Researcher: The target is ribosomal protein L9 from the Pseudomonas 50S subunit.

Target sequence: DSRAAQLAELEVTITATAGDEGKLFGSIGTHDIADALTASGVEVQKSEVRLPNGTIRNVGEFDVAVHLHAEVEATVRVVVVAA

Starting minibinder: MSLEEIAEKLLELFLNKTKYSKEEIFEKLGSLQKPIKLGEIKEVLRIMKEKLKKEGYDYSVEDIGDFFLFVAKKFYSEKELKEIEKIIEEVENE

Modelled complex:
């Protein structure tokens, strides 16, 4: 509940190694996102993060759903940048 | 090192790829002393795939394969890299 409010106002930046045209080496998965959110102060497990189109493979800005309870979902802004 | 130990080392780097710089990844790989033999790569990727699945990760073989190719460029020839690409495709199709 309180996590949903915190996540709704949160933006996290994940730095990744990229090659030509912004393609990431090894992708960003639910684990990476959960770790970034937890590091930002909101405890999130990878099992709570939803990536319905698979892992993120490019730099950019993504709105990522986090299922906290069966009927509680928040959306967090994830910014992936190249190192 | 056994193939299991090699796979575990590569997974550690892969799972922490957003926390390490490119340079740090290659420094940590230096502890492997020599490249994995081409004939062993398939089994290493299979071990990585199975460990990721067992731990509930959402990464595909394509994801670990892209990471493997990224690190492999320092250790293998262009001919070998093309062979590794085919090996990754084989594991993907299993």
């Amino acid at each position: 509940d309180s996590r949903a409010a915190q996540l709704a106002e949160l933006e996290v930046t994940i730095t990744a190694t990229a090659g030509d045209e912004g393609k990431l080496f090894g992708s960003i998965g639910t684990h990476d996102i959960a770790d970034a959110l937890t590091a930002s102060g909101v405890e999130v497990q990878k099992s709570e993060v939803r990536l319905p189109n698979g892992t993120i493979r490019n730099v950019g800005e993504f709105d990522v759903a986090v299922h906290l309870h069966a009927e509680v979902e928040a959306t967090v802004r994830v910014v992936v940048v190249a190192a | 090192m056994s193939l299991e130990e090699i796979a575990e080392k590569l997974l550690e780097l892969f799972l922490n790829k957003t926390k390490y710089s490119k340079e740090e990844i290659f420094e940590k790989l230096g502890s492997l002393q020599k490249p994995i033999k081409l004939g062993e790569i398939k089994e290493v990727l299979r071990i990585m795939k199975e460990k990721l699945k067992k731990e509930g990760y959402d990464y595909s073989v394509e994801d670990i394969g892209d990471f493997f190719l990224f690190v492999a460029k320092k250790f293998y020839s262009e001919k070998e890299l093309k062979e590794i690409e085919k090996i990754i495709e084989e594991v993907e199709n299993e």

Modeller: All structures and binding effects here are computed estimates that no experiment has tested.

Researcher: The first round makes Y59E and F70A in the binder. Loop residue Y59 rests against target G29 and T55 and hydrogen-bonds to D32, while F70 in helix 4 covers target T17 and F25. Which way does predicted affinity move?

Modeller: It stays about level, so the start remains the working design. E59 hydrogen-bonds to target H31 but brings its negative charge near D32. A70 still touches target F25, which binder F26 now reaches too, perhaps compensating for the missing ring.

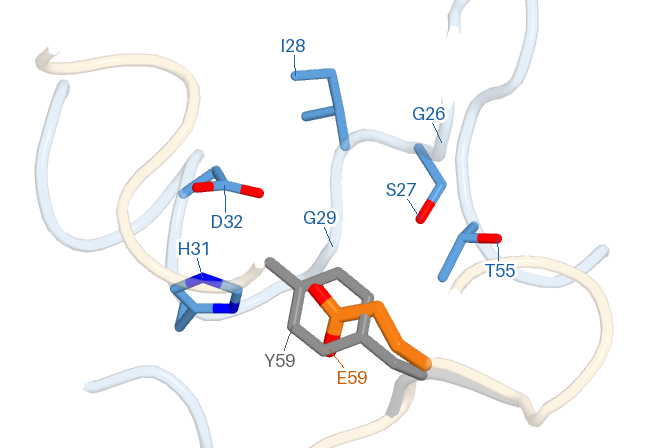
Y59E near target G29, H31, D32 and T55, with the old side chain gray, the new one orange and target residues blue. The close-ups each come from a single predicted structure, whose polar contacts are dashed; the text goes by what most predictions agree on, which may be fewer bonds.

Researcher: Next come L15A and S60A. In helix 1, L15 hydrogen-bonds through its backbone to target H31, and loop residue S60 hydrogen-bonds to target R57. Tighter, looser or the same?

Modeller: Much looser, by prediction, and no reliable bound arrangement emerges. Alanine keeps a backbone but lacks leucine's bulk and serine's hydroxyl, so either loss could matter.

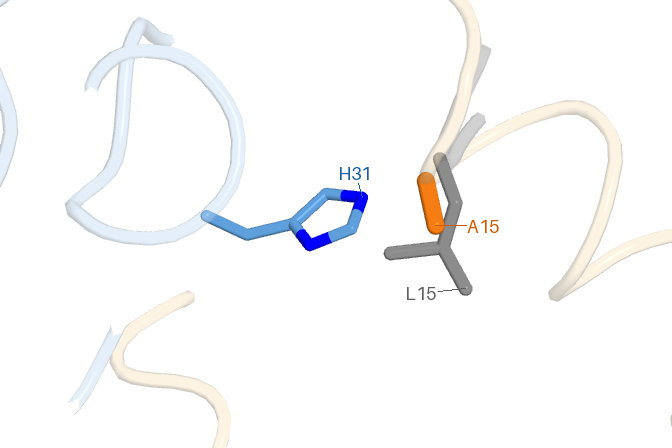
L15A beside target H31.

Researcher: Would T18N with M48S be preferred over the working design? T18 in helix 1 sits against target I14 and D32, and M48 in helix 3 makes no lasting target contact.

Modeller: No, the working design is predicted to bind better. N18 only grazes its target neighbours, and S48 stays off the interface. Asparagine may fit this spot less well, or serine may weaken the binder's helix.

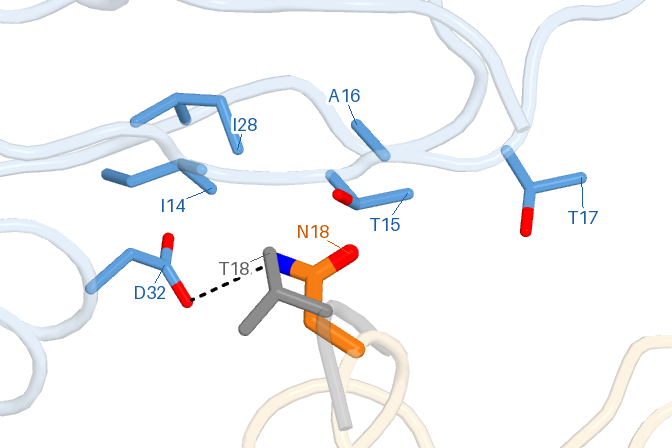
T18N among target I14, T15, A16, T17, I28 and D32.

Researcher: How does G56Q with Y57D stack up? Both are in a binder loop, where G56 brushes target K46 and Y57 lies against target H31 and K46.

Modeller: Far behind in the predictions. Q56 reaches target K46, but D57 makes no stable contact, and L15 loses its bond to target H31. A short carboxylate probably cannot replace the broad surface of a tyrosine ring.

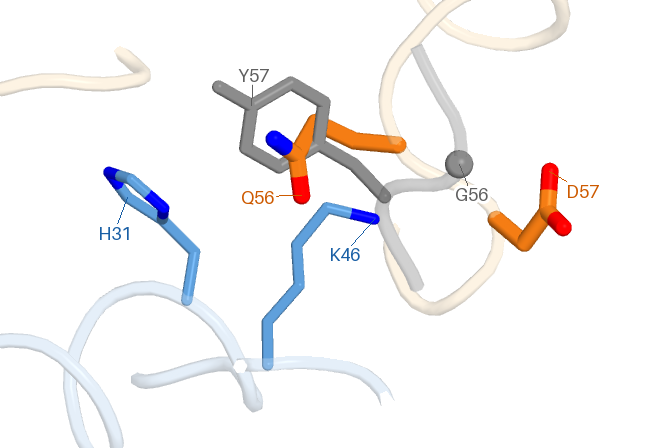
Y57D and G56Q beside target H31 and K46.

Researcher: Classify D63Y with F67M, both in helix 4: enhancing, neutral or detrimental? D63 hydrogen-bonds to target S27 and T55 and forms a salt bridge with R57. F67 skims target F25 and G26.

Modeller: Strongly detrimental, as modelled. M67 settles against target F25, and Y63 leans on S27 and R57 without aspartate's polar bonds. S60 also loses its bond to target R57, suggesting that a bulky, neutral residue disrupts this network.

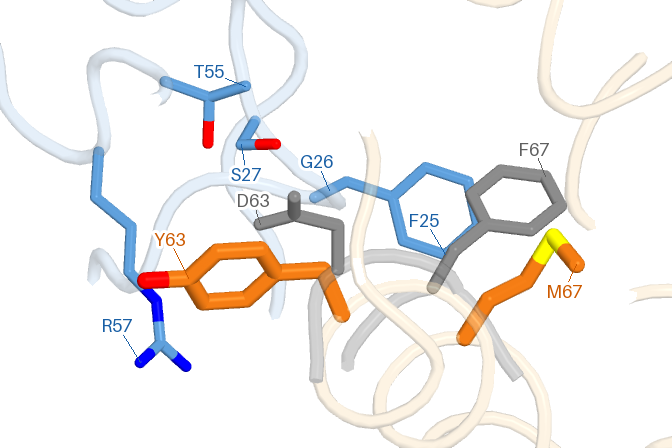
D63Y and F67M near target F25, G26, S27, T55 and R57.

Researcher: Should we expect improvement from E62Y with F70V? E62 in helix 4 forms a salt bridge with target R57, and F70 covers target T17 and F25.

Modeller: No, expect a decline. Y62 hardly reaches target R57, and V70 keeps only F25. Since alanine at 70 is tolerated in the first round, I suspect the tyrosine, though neither substitution is isolated.

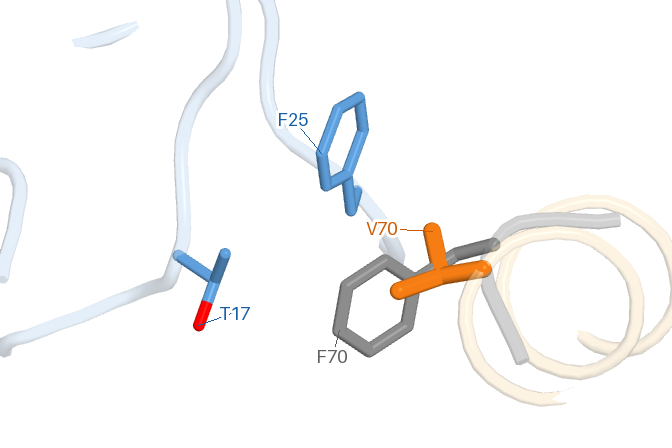
F70V beside target T17 and F25.

Researcher: Where does affinity go with T18V and D63G? T18 contacts target I14 and D32, and D63 bonds to target S27, T55 and R57.

Modeller: Predicted affinity goes down. V18 keeps target I14 but leaves D32, while G63 merely brushes G26 and S27. Glycine adds no bulk, so losing the carboxylate may be costly in itself, although glycine also tends to loosen helices.

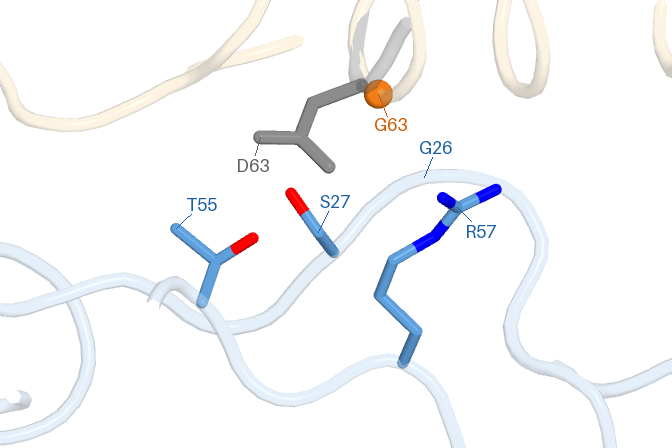
D63G near target G26, S27, T55 and R57.

Researcher: What is the verdict on L15M with K19L, in helix 1? L15 has its backbone bond to target H31, and K19 forms a salt bridge with target D35.

Modeller: Much looser in the model. M15 lies against target H31 without that bond, L19 has no lasting partner, and binder E55 loses its backbone bond to target K46. Leucine cannot pair with an acid, and methionine may seat the helix differently.

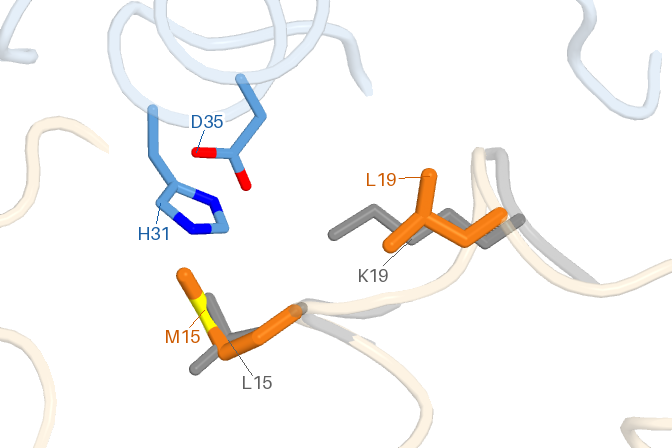
L15M and K19L beside target H31 and D35.

Researcher: Would K22A with G56E be preferred? K22 in helix 2 just grazes target T17, as G56 does target K46.

Modeller: Yes, it is predicted to bind better, and it becomes the working design. Both new residues still make only glancing contact, so the contacts don't explain the gain. Removing a positive charge and adding a negative one near target K46 might help at longer range.

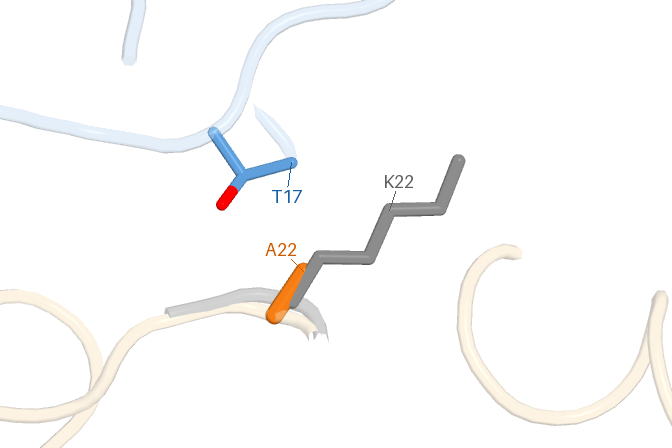
K22A beside target T17.

Researcher: How do K17E and Y59F compare with that design? K17 in helix 1 lies along target G26 and S27, bonds to the S27 backbone and forms a salt bridge with D32. Y59 touches target G29 and T55 and also bonds to D32.

Modeller: Far behind, by prediction. E17 bonds to the backbone of target G26, and F59 spreads over S27, I28, G29, H31 and T55, but neither bonds to D32. Y59E is tolerated earlier with K17 present, which makes the charge reversal the likelier cause.

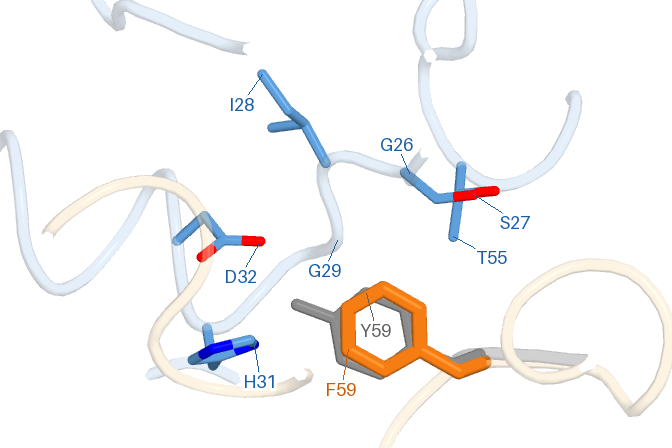
Y59F near target S27, I28, G29, H31, D32 and T55.

Researcher: How would you classify D63K with F70I? D63 engages target S27, T55 and R57, and F70 meets target T17 and F25.

Modeller: Predicted to be severely detrimental, with no dependable placement on the target. Lysine would put a positive charge beside target R57, so repulsion is plausible, though isoleucine may contribute.

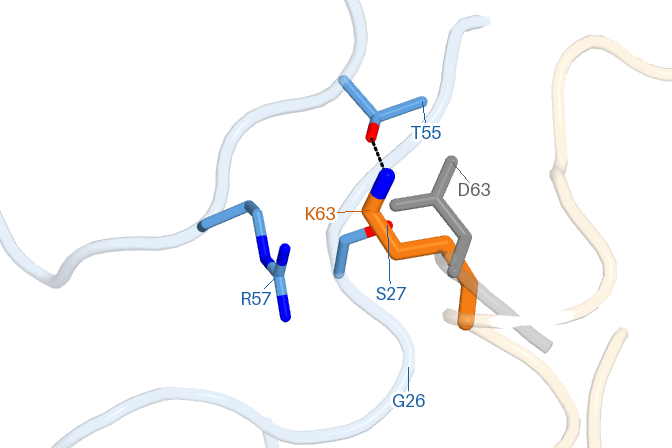
D63K near target G26, S27, T55 and R57.

Researcher: Should the binder improve with E56Q and D63P? E56 skims target K46, and D63 has its bonds to target S27, T55 and R57.

Modeller: No, expect a steep decline. Q56 remains peripheral, and P63 touches target G26 and S27 without polar bonds. Binder D66 gains a salt bridge to target R57, but S60 loses its bond there. Proline probably costs the carboxylate network and may distort helix 4.

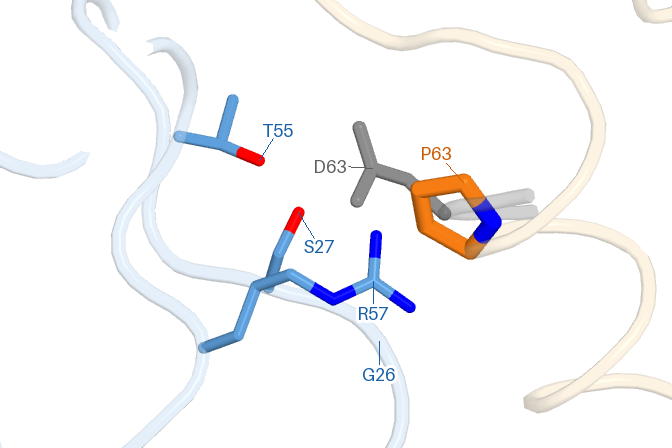
D63P near target G26, S27, T55 and R57.

Researcher: Which way does affinity move with E56D and E62K? E56 lightly touches target K46, and E62 pairs with target R57.

Modeller: Hardly at all in the predictions, so the working design stays. D56 keeps the charge and the light contact. K62 still lies against target R57, but nears the like-charged target K23, which loses its salt bridge to binder D66. The bridge from 62 thus seems dispensable.

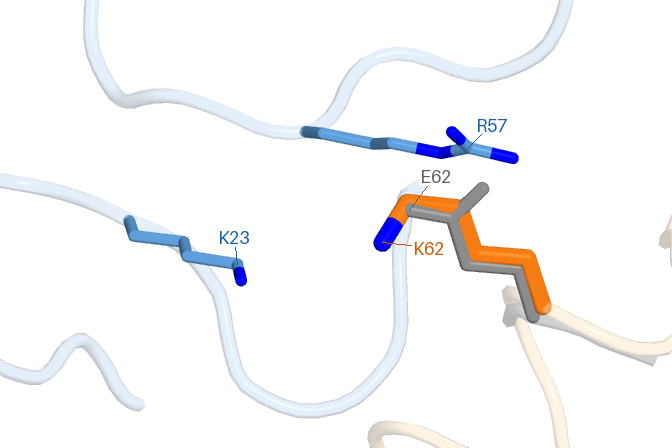
E62K beside target K23 and R57.

Researcher: Tighter, looser or the same for M48L with V71A? They sit in helices 3 and 4, and neither has a persistent target contact.

Modeller: Tighter, as predicted, and both substitutions join the working design. Neither new residue engages the target. Y59 gains contact with target H31, while F14 and K17 draw away from G26. Leucine and alanine both suit helices, so the benefit may come through the binder's own fold.

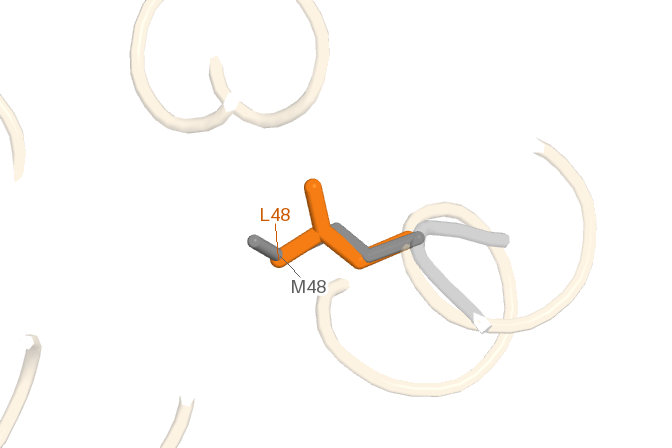
M48L, with no target residue near enough to draw.

Researcher: Would E23K with L32I be preferred? Both are in the binder's helix 2, with no regular target contact.

Modeller: No, neither design is predicted to bind better, so we keep the working design. The new side chains also stay off the interface, which probably explains the tolerance, although E62 lies less closely against target R57.

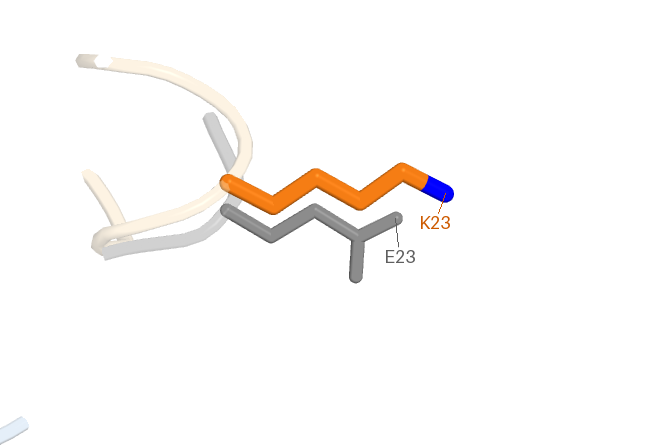
E23K, with no target residue near enough to draw.

Researcher: How does A22N with E56Y stack up? A22 brushes target T17 and A83, and E56 brushes target K46.

Modeller: Far behind in the model. N22 hydrogen-bonds to target T17, and Y56 lies against H31 and K46. However, binder Y57 loses those same two partners, and E55 loses its backbone bond to target K46. The new ring seems to displace a better arrangement.

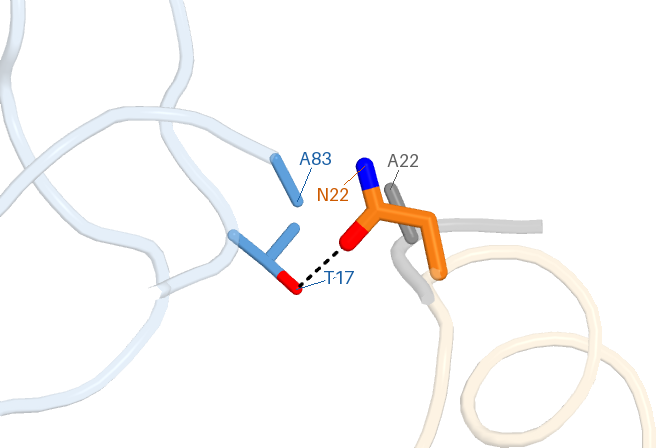
A22N beside target T17 and A83.

Researcher: Is A22R with Y57D enhancing, neutral or detrimental? A22 grazes target T17 and A83, and Y57 rests on target H31 and K46.

Modeller: Strongly detrimental, by prediction. R22 touches target T17 and bonds to the A18 backbone, and D57 forms a salt bridge with K46. Yet L15 and Y59 both lose their packing with target H31. As in the earlier Y57D round, the missing ring may outweigh the gains.

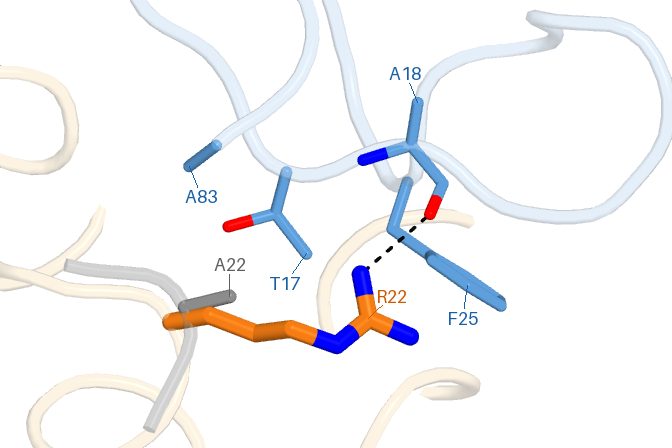
A22R near target T17, A18, F25 and A83.

Researcher: Should we expect improvement from S60Y with E62W? S60 hydrogen-bonds to target R57, and E62 forms a salt bridge with it.

Modeller: No, expect a decline. Both rings only skim target R57, and F67 loses contact with target F25. Aromatics can stack on arginine, but these apparently cannot get into position.

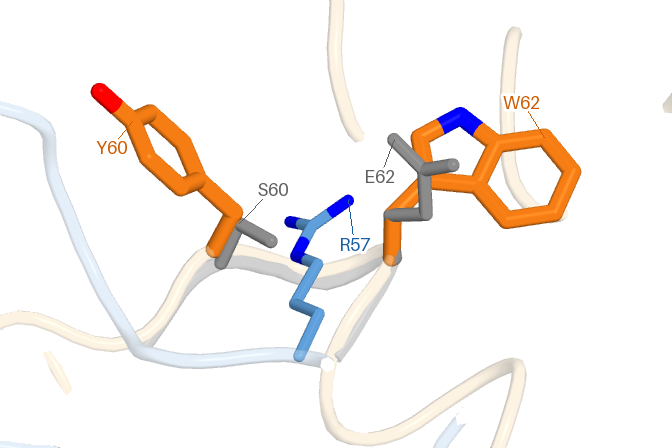
E62W and S60Y beside target R57.

Researcher: Which design is best overall?

Modeller: The one carrying K22A, G56E, M48L and V71A. It is predicted to bind far better than the start, with a confidently modelled interface, although none of those residues makes a firm target contact.

Final sequence: MSLEEIAEKLLELFLNKTKYSAEEIFEKLGSLQKPIKLGEIKEVLRILKEKLKKEEYDYSVEDIGDFFLFAAKKFYSEKELKEIEKIIEEVENE

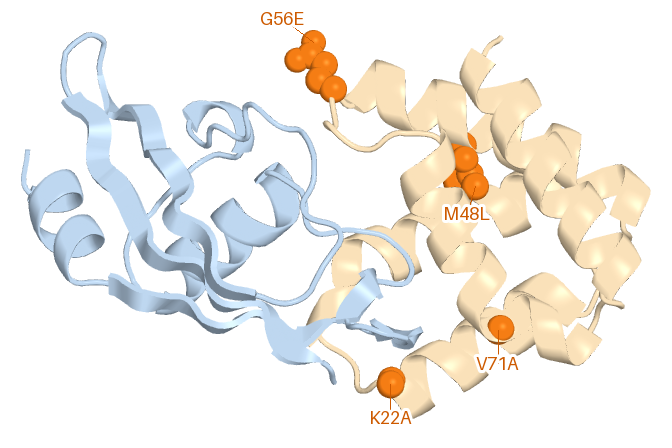
The final complex, with the target pale blue, the binder pale orange and side chains that differ from the start as orange spheres.

Researcher: What does this target want from a binder?

Modeller: Every substitution comes paired, so individual roles are inferred. The predictions favor aspartate at binder position 63, bonding to target S27, T55 and R57, with a small hydroxyl nearby at 60. They favor an aromatic ring at 57 against target H31 and K46, leucine at 15 beside H31, lysine at 17 facing target D32, and threonine at 18 against target I14. Binder D58 bonds to target T30 and E55 to K46, though neither is varied.

Positions 59, 62 and 70 look more forgiving. Around the interface, the predictions favor alanine at 22 and 71, leucine at 48 and an acid at 56. They argue against replacing D63, putting an acid at 17 or 57, or adding rings at 56, 60 or 62. Above all, they disfavor new contacts that displace the existing ones around target H31, K46 and R57.